The nanobody in this design run covers a mostly helical patch on a Campylobacter protein, the putative antitoxin of a toxin-antitoxin system. The patch includes a short loop between helices, and it mixes exposed backbone, polar side chains and hydrophobic ones.

The target sequence: MYNKRNLQRLELISKKIDAIQQICKIGVEKALADELRDRPAIIMHLISCNEQLQKIQDSGDIDILSIFAPSDIAGFRGIRNASAHDYEGLNLAIVQSVVSDYLPSIKQNIDKFLKNKI

The starting nanobody: QVQLVESGGGSVQAGGSLRLSCAASGNTFSVQPMGWFRQAPGKEREGVAALYTPLGLTYYADSVKGRFTVSLDNAKNTVYLQMNSLKPEDTALYYCAAYAGTFSGTALRRDIYSYWGQGTQVTVSA

The predicted pose of the binder on its target:
């Protein structure tokens, strides 16, 4: 029997990545240039992902922890820490890198795990 | 195959400290987490502390949190358990364990661990 709570956390992370990808259909740079709606939404979803990932880390669930590489953890945590410290000075190139270079593989790994475990 | 050898056990008065060592040998690639368990006479073996090296995460039983610290020396392939502020209730046979990917669970559950050392005795007198 899988840890139902951690599976729900994974589903939420996947859903938040979906939301980011939908926002970024117009292009990641263009979405991040919209300081009124798209940029805050992307950053809020990334922060939400980090919160769920922290709870997964705290749980000690070995099967679910194995989905993630250290770089995945560092990417989410880095954006969370930077936006908490200086949201207006946040380096959007780093946000773009996380969205474009890291999120697709993270989502694929999560979705593969959920299909194999459900 | 992974072999685990514990050392560092002994007798100590309450309030004292001990450092246990667990030397791992064999095919230790990908055997994570590694953990410390203990068994007092007439009681079930219980999780004390664990280290999940790929992400640098540590886990502790509530009864030892703040008093015990698990760490790894990569160069020596050795996991340590630093035990401070020891209490008579900490008296037990302490085991090192390593996960081999066979069972699902959390890092302090004994049921997930496949490799075990022979144990080292810790005795804390009042």
């Amino acid at each position: 029997m899988y840890n139902k709570r951690n599976l729900q956390r994974l589903e939420l992370i996947s859903k938040k990545i979906d939301a980011i990808q939908q926002i970024c259909k117009i292009g990641v740079e263009k979405a991040l240039a919209d300081e009124l709606r798209d940029r805050p939404a992307i950053i809020m979803h990334l922060i939400s992902c980090n919160e769920q990932l922290q709870k997964i880390q705290d749980s000690g669930d070995i099967d679910i922890l194995s989905i993630f590489a250290p770089s995945d953890i560092a990417g989410f945590r880095g954006i969370r820490n930077a936006s908490a410290h200086d949201y207006e000075g946040l380096n959007l190139a780093i946000v773009q890198s996380v969205v474009s270079d890291y999120l697709p593989s993270i989502k694929q790994n999560i979705d593969k795990f959920l299909k194999n475990k459900i | 195959q992974v072999q685990l050898v514990e050392s560092g056990g002994g007798s100590v008065q309450a309030g004292g400290s001990l450092r246990l060592s667990c030397a791992a040998s064999g095919n230790t690639f990908s055997v994570q987490p590694m953990g410390w368990f203990r068994q007092a006479p007439g009681k079930e073996r219980e999780g004390v502390a664990a280290l999940y090296t790929p992400l640098g995460l540590t886990y502790y039983a509530d009864s030892v949190k703040g008093r015990f610290t698990v760490s790894l020396d990569n160069a020596k392939n050795t996991v340590y358990l630093q035990m401070n502020s020891l209490k008579p209730e900490d008296t037990a046979l302490y085991y090192c364990a390593a996960y081999a990917g066979t069972f699902s669970g959390t890092a302090l559950r004994r049921d997930i661990y496949s490799y075990w050392g022979q144990g080292t005795q810790v005795t804390v007198s009042a």

Residues are numbered sequentially along each chain, not by an antibody scheme. Every structure and outcome here is computed, and no claim about binding has been tested in a lab.

At the start, the binder's CDR3 runs along target G60, I62 and D63, CDR2 meets Q57, G60, L65 and P70, and CDR1 touches I62. All mutations are in the binder, and each variant is compared with the parent sequence, the best design up to that point.

## Positions 57 and 105

What does L57F+G105Q do? Binder L57, in CDR2, rests against target Q57 and L65, while G105, in CDR3, forms a backbone hydrogen bond with target I62.

The calculation strongly disfavors the variant and cannot place it reliably on the target. Glycine allows close approaches and backbone angles that glutamine may not, but either mutation could be responsible.

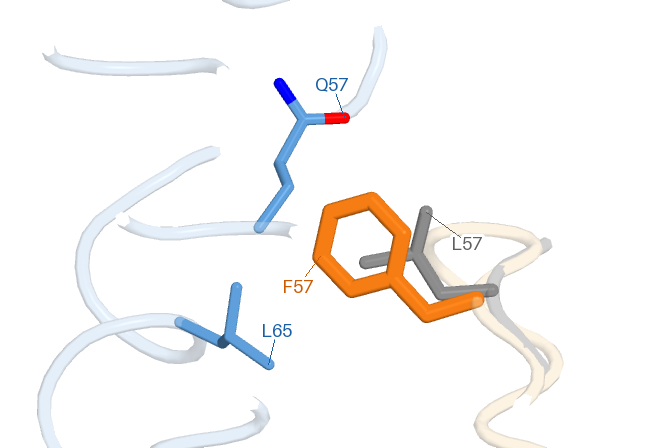
L57F overlaid on the parent's pose near target Q57 and L65, with the old side chain gray, the new one orange and target residues blue. These views use one predicted model apiece and draw its polar contacts as dashes; a bond that most other predictions lack is treated as absent in the text.

## Positions 59 and 99

How does Y59V+Y99L fare? Binder Y59, in CDR2, hydrogen-bonds to the backbone of target Q57 and lies against G60. Y99, in CDR3, contacts target I62.

It ranks far lower, with no dependable bound structure. Both replacements are shorter than tyrosine and lack its hydroxyl, so lost reach and a lost hydrogen bond are plausible causes.

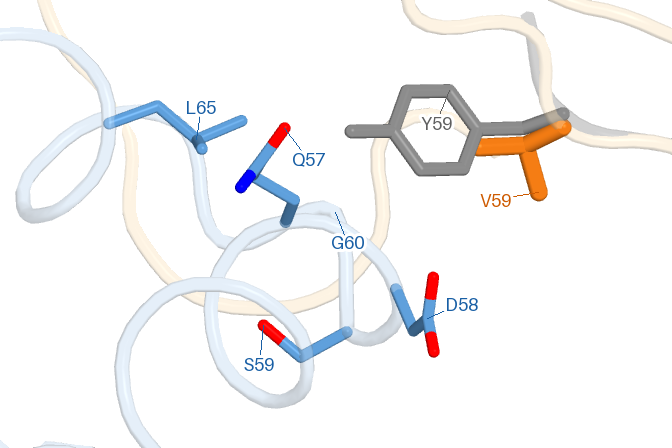
Y59V overlaid on the parent's pose, with target Q57, G60 and L65.

## A phenylalanine and a threonine

What about Y59F+S104T? Binder Y59 bonds to the target's Q57 backbone, and S104, in CDR3, hydrogen-bonds to target D63.

Conservative as they look, the pair comes out far behind in the prediction, and its placement is uncertain. Phenylalanine keeps the ring but drops the hydroxyl, which suggests that the hydrogen bond matters. Threonine's added methyl group could also interfere.

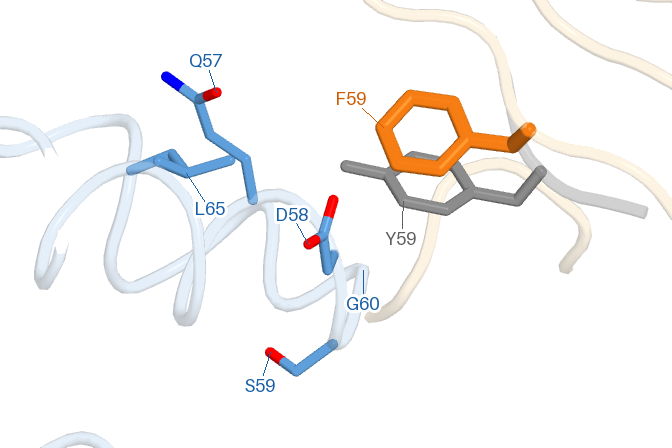
Y59F beside target Q57, D58 and G60.

## Around target I62

What happens with P33A+A107I? Binder P33, in CDR1, touches target I62, and A107, in CDR3, makes a backbone hydrogen bond with target G60.

The modelled interaction gets stronger, and this becomes the parent sequence. I107 keeps the backbone bond and adds side-chain contact with I62, which binder I112 now meets as well. A33 only grazes I62, and binder L55 leaves target L65. A snugger hydrophobic surround for I62 probably explains the gain, though the mutations are not tested separately.

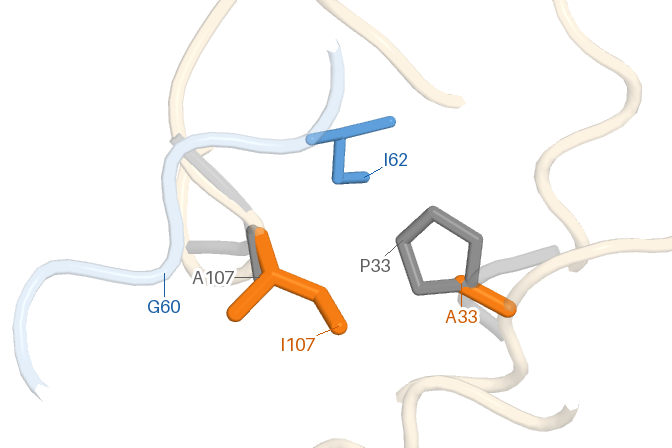
A107I and P33A with target G60 and I62.

## Positions 55 and 105

Where does L55F+G105E land? In the new parent, CDR2 residue L55 lies against target F68, A69, P70 and I73, and G105 still bonds to the I62 backbone.

It is heavily disfavored, and the calculation settles on no trustworthy arrangement. Glutamate would put a negative charge near target D63 and remove glycine's flexibility, while the phenylalanine might be too bulky for its site.

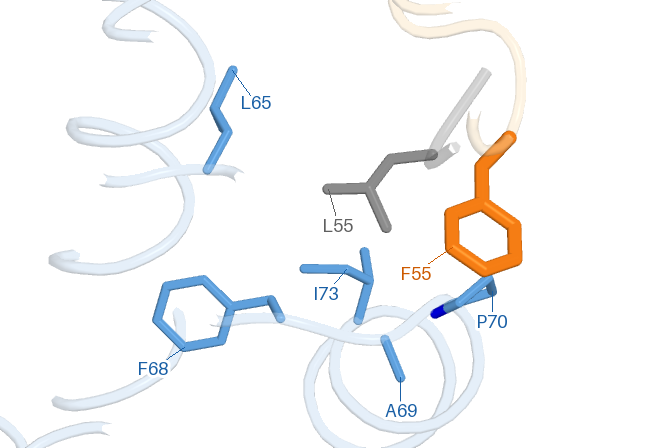
L55F overlaid on the parent's pose, among target F68, A69, P70 and I73.

## Positions 53 and 103

Does T53I+F103R make a difference? Neither T53 in CDR2 nor F103 in CDR3 has a consistent contact with the target.

The variant ranks higher and is carried forward. I53 still has no regular partner, R103 only brushes target D63, and binder L55 loses its contacts with A69 and P70. A positive charge near the acidic D63 may help, but the contacts do not really explain the result.

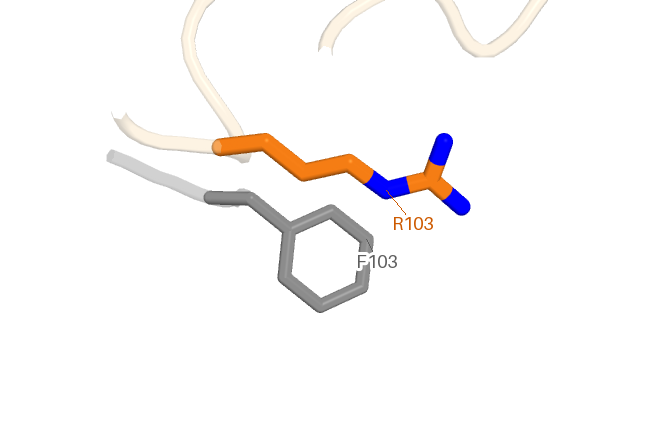
F103R, with no target residue near enough to be drawn.

## The start of CDR2

How does the model treat Y52F+P54D? Binder Y52 sits against target I62 and L65, and P54 lightly touches P70 and I73.

The modelled interaction gets much weaker. Yet F52 keeps both partners and adds S66, D54 still skims P70, and binder L55 gains L65, A69 and P70. The contacts offer little explanation. Trading a rigid proline for a charge beside a hydrophobic surface may be costly, as may losing the tyrosine hydroxyl.

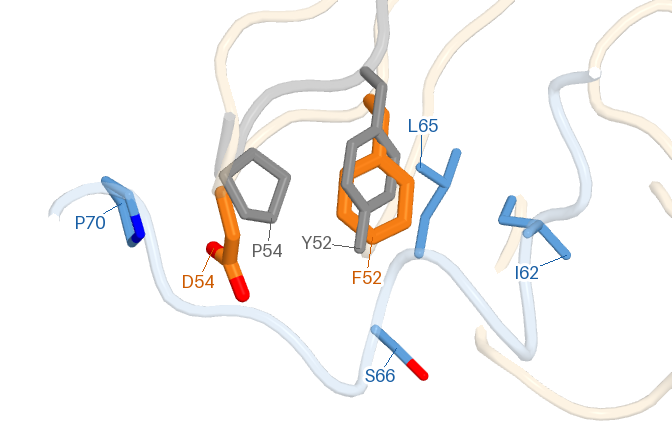
Y52F and P54D with target I62, L65, S66 and P70.

## A methionine and an arginine

What comes of P54M+S104R? Binder P54 is at the fringe of target P70 and I73, and S104 hydrogen-bonds to D63.

This pair falls far behind in the prediction. M54 settles against P70, binder L55 regains A69 and P70, and R104 reaches target Y2 and forms a salt bridge with D63. These attractive contacts do not account for the drop. As in the previous variant, P54 is gone, so the proline may help to shape CDR2.

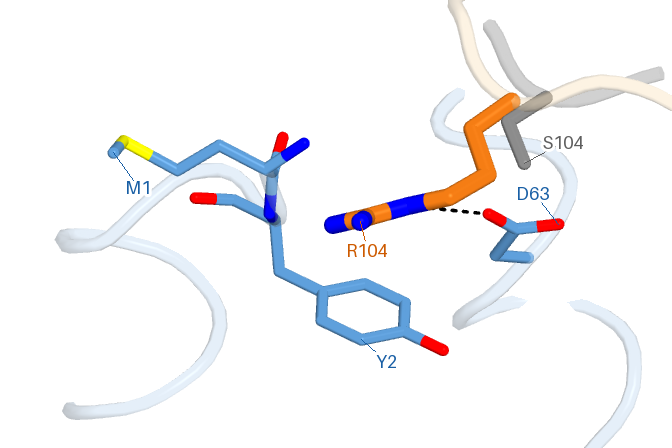
S104R with target M1, Y2 and D63.

## A threonine and a glutamine

What is the effect of L57T+G105Q? Binder L57 now touches only target Q57, while the G105 backbone hydrogen-bonds to both I62 and D63.

The variant ranks far lower, without a reliable docking position. G105Q has now been paired with both a larger and a smaller residue at 57, with the same result. That points toward the glycine, which may need to stay small for its backbone to lie against the target.

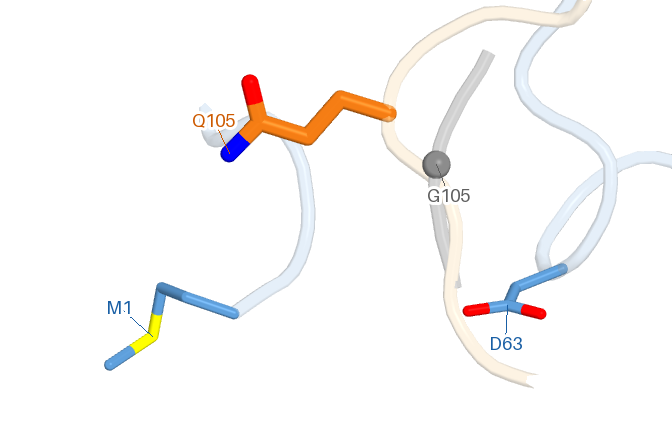
G105Q near target M1 and D63.

## Positions 52 and 106

How does Y52G+T106E compare? Binder Y52 covers target I62 and L65, and T106, in CDR3, lies against G60.

The calculation disfavors it by a wide margin and leaves the binding mode unresolved. Glycine removes the ring that covers this hydrophobic spot, and glutamate brings a negative charge toward target D61. Either could do the damage.

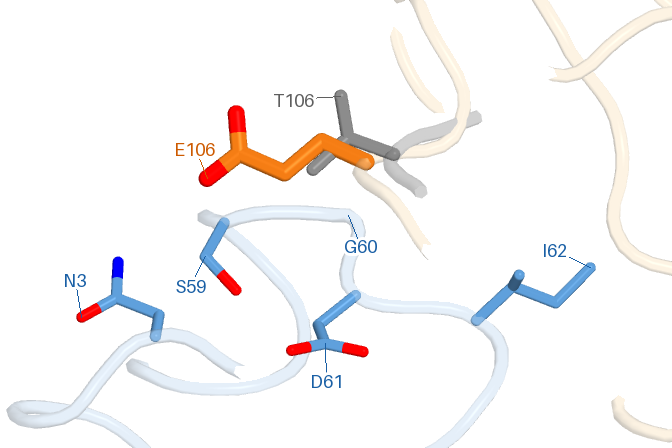
T106E near target S59, G60, D61 and I62.

## A phenylalanine and a lysine

What does L57F+S104K bring? Binder L57 contacts target Q57, and S104 makes its hydrogen bond to D63.

It comes out ahead in the prediction and becomes the parent sequence. F57 spans target Q57, L65, I73 and F76. K104 rests against D63 without the serine's hydrogen bond, binder Y59 gains contact with Q57 and D58, and L55 returns to P70. The ring probably fills a hydrophobic area that leucine cannot span, and lysine's charge may suit D63.

L57F also appeared in the first variant. Its showing here casts further suspicion on G105Q, although the parent has changed since then.

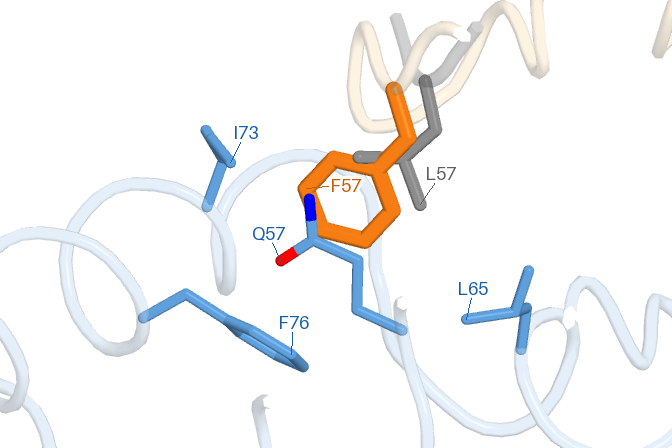
L57F with target Q57, L65, I73 and F76.

## Positions 59 and 104

What follows from Y59L+K104Y? Binder Y59 now lies along target Q57, D58 and G60 while keeping its hydrogen bond, and K104 sits against D63.

The variant ranks far lower, and no convincing complex emerges. Leucine cannot supply the tyrosine's hydrogen bond, and the second mutation removes a positive charge beside D63, so both may contribute.

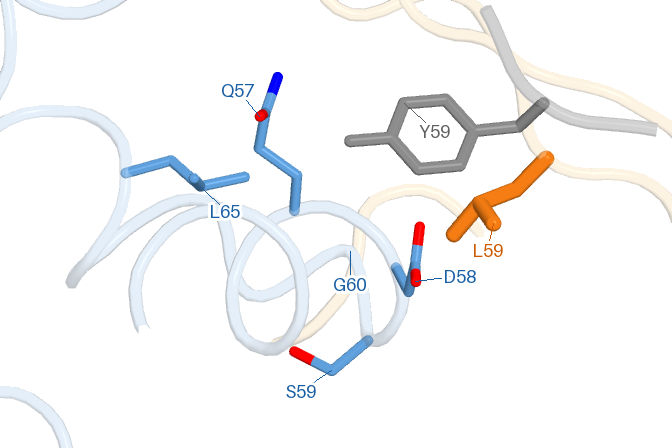
Y59L near target Q57, D58 and G60.

## A glutamine and an asparagine

How does Y59Q+I107N turn out? Binder Y59 bonds to the target's Q57 backbone, while I107 bonds to the G60 backbone and leans on I62.

It is strongly disfavored, with no well-defined place on the target. Glutamine can donate a hydrogen bond but lacks tyrosine's reach and flat ring. Asparagine is probably a poor neighbor for the hydrophobic I62.

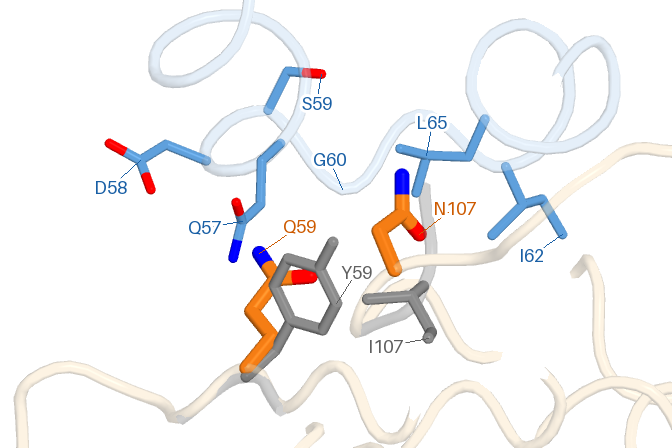
Y59Q and I107N overlaid on the parent's pose, with target Q57, G60 and I62.

## The aromatic pair in CDR2

What does the calculation make of F57W+Y59A? Binder F57 contacts target Q57, L65, I73 and F76, and the nearby Y59 covers Q57, D58 and G60.

The pair comes out far behind, and its position on the target cannot be trusted. Tryptophan may be oversized, but every variant lacking Y59 has dropped this way, so this one says little about position 57.

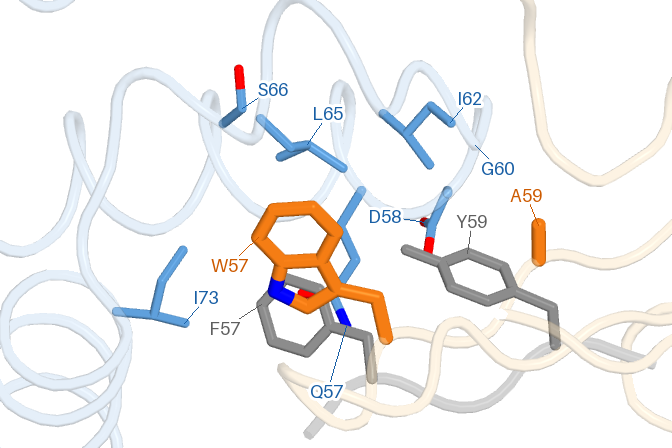
F57W and Y59A with target Q57, G60, L65 and I73.

## Positions 104 and 106

Where does K104R+T106K rank? Binder K104 contacts target D63, and T106 lies against G60 and D61.

It is about level with the parent sequence, which stays in place. R104 keeps D63 and adds a hydrogen bond to target Y2, while K106 only skims S59, G60 and D61. A gain at one site may offset a loss at the other. Arginine at 104 appears acceptable, making P54M the likelier cause of the earlier drop with P54M+S104R.

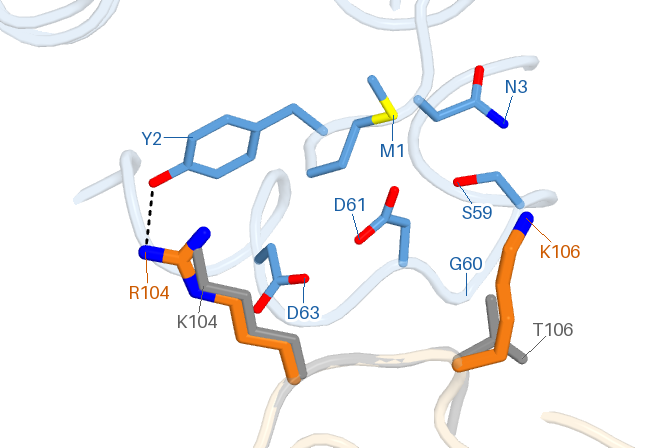
K104R and T106K with target Y2, G60, D61 and D63.

## Positions 57 and 107

What happens when F57L+I107A restores two starting residues? Binder F57 reaches target Q57, L65, I73 and F76, and I107 meets G60 and I62.

The modelled interaction gets weaker. L57 keeps Q57 and L65 but misses I73 and F76, and A107 keeps its backbone bond but loses I62. Binder Y59 loses side-chain packing against Q57 and D58, and G105 its bond to D63, although L55 picks up L65. This supports the value of the larger hydrophobic residues, without showing which matters more.

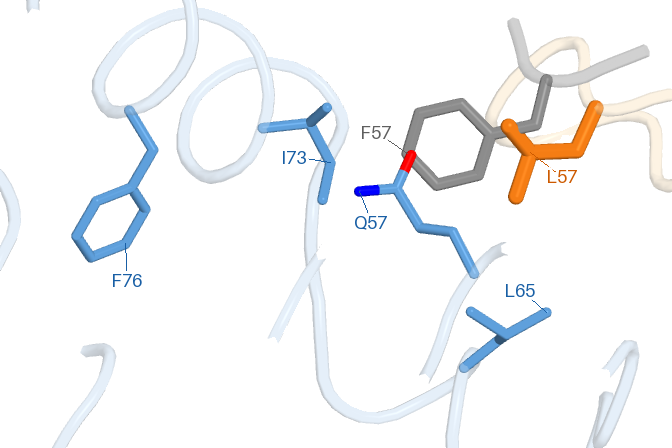
F57L with target Q57, L65, I73 and F76.

## A tryptophan and an arginine

How does Y59W+G105R fare? Binder Y59 hydrogen-bonds to the target's Q57 backbone, and the G105 backbone bonds to I62 and D63.

It ranks far lower and yields no credible bound model. Tryptophan's hydrogen-bond donor sits in a different place from tyrosine's. Arginine might seem suited to D63, but neutral, negative and positive replacements of G105 have all accompanied large drops, suggesting a problem of space or backbone shape.

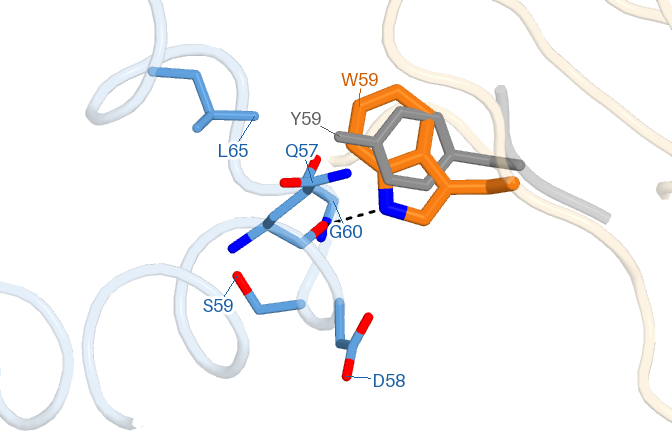
Y59W near target Q57, D58 and G60.

## What this target wants

The best design carries P33A+T53I+L57F+F103R+S104K+A107I. It ranks far higher than the start, and its interface is predicted with confidence.

The final nanobody: QVQLVESGGGSVQAGGSLRLSCAASGNTFSVQAMGWFRQAPGKEREGVAALYIPLGFTYYADSVKGRFTVSLDNAKNTVYLQMNSLKPEDTALYYCAAYAGTRKGTILRRDIYSYWGQGTQVTVSA

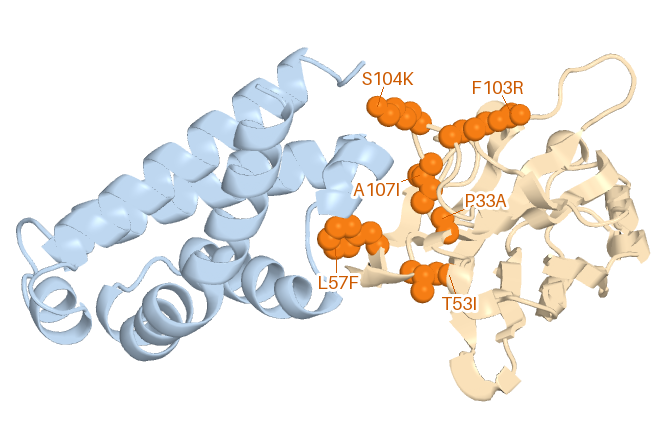
The final complex, with the target pale blue, the binder pale orange and side chains that differ from the start as orange spheres.

The predictions favor a binder that combines backbone hydrogen bonds with hydrophobic cover. In CDR3, G105 bonds to target I62 and D63, and I107 bonds to G60. Target I62 is surrounded by binder Y52, Y99, I107 and I112, with isoleucine apparently preferable to alanine at 107. In CDR2, phenylalanine at 57 reaches target L65, I73 and F76, L55 covers P70 and I73, and tyrosine at 59 offers both a ring and a hydroxyl for the Q57 backbone. Near target D63, positive residues at 103 and 104 appear welcome, with either lysine or arginine at 104.

The calculations argue against replacing Y59 or G105 and, more tentatively, Y52 or P54. Acidic residues facing target D61 and D63 also look unfavorable. Because every mutation comes with a partner, these preferences are inferred from patterns across variants, and extra contacts alone do not guarantee stronger predicted binding.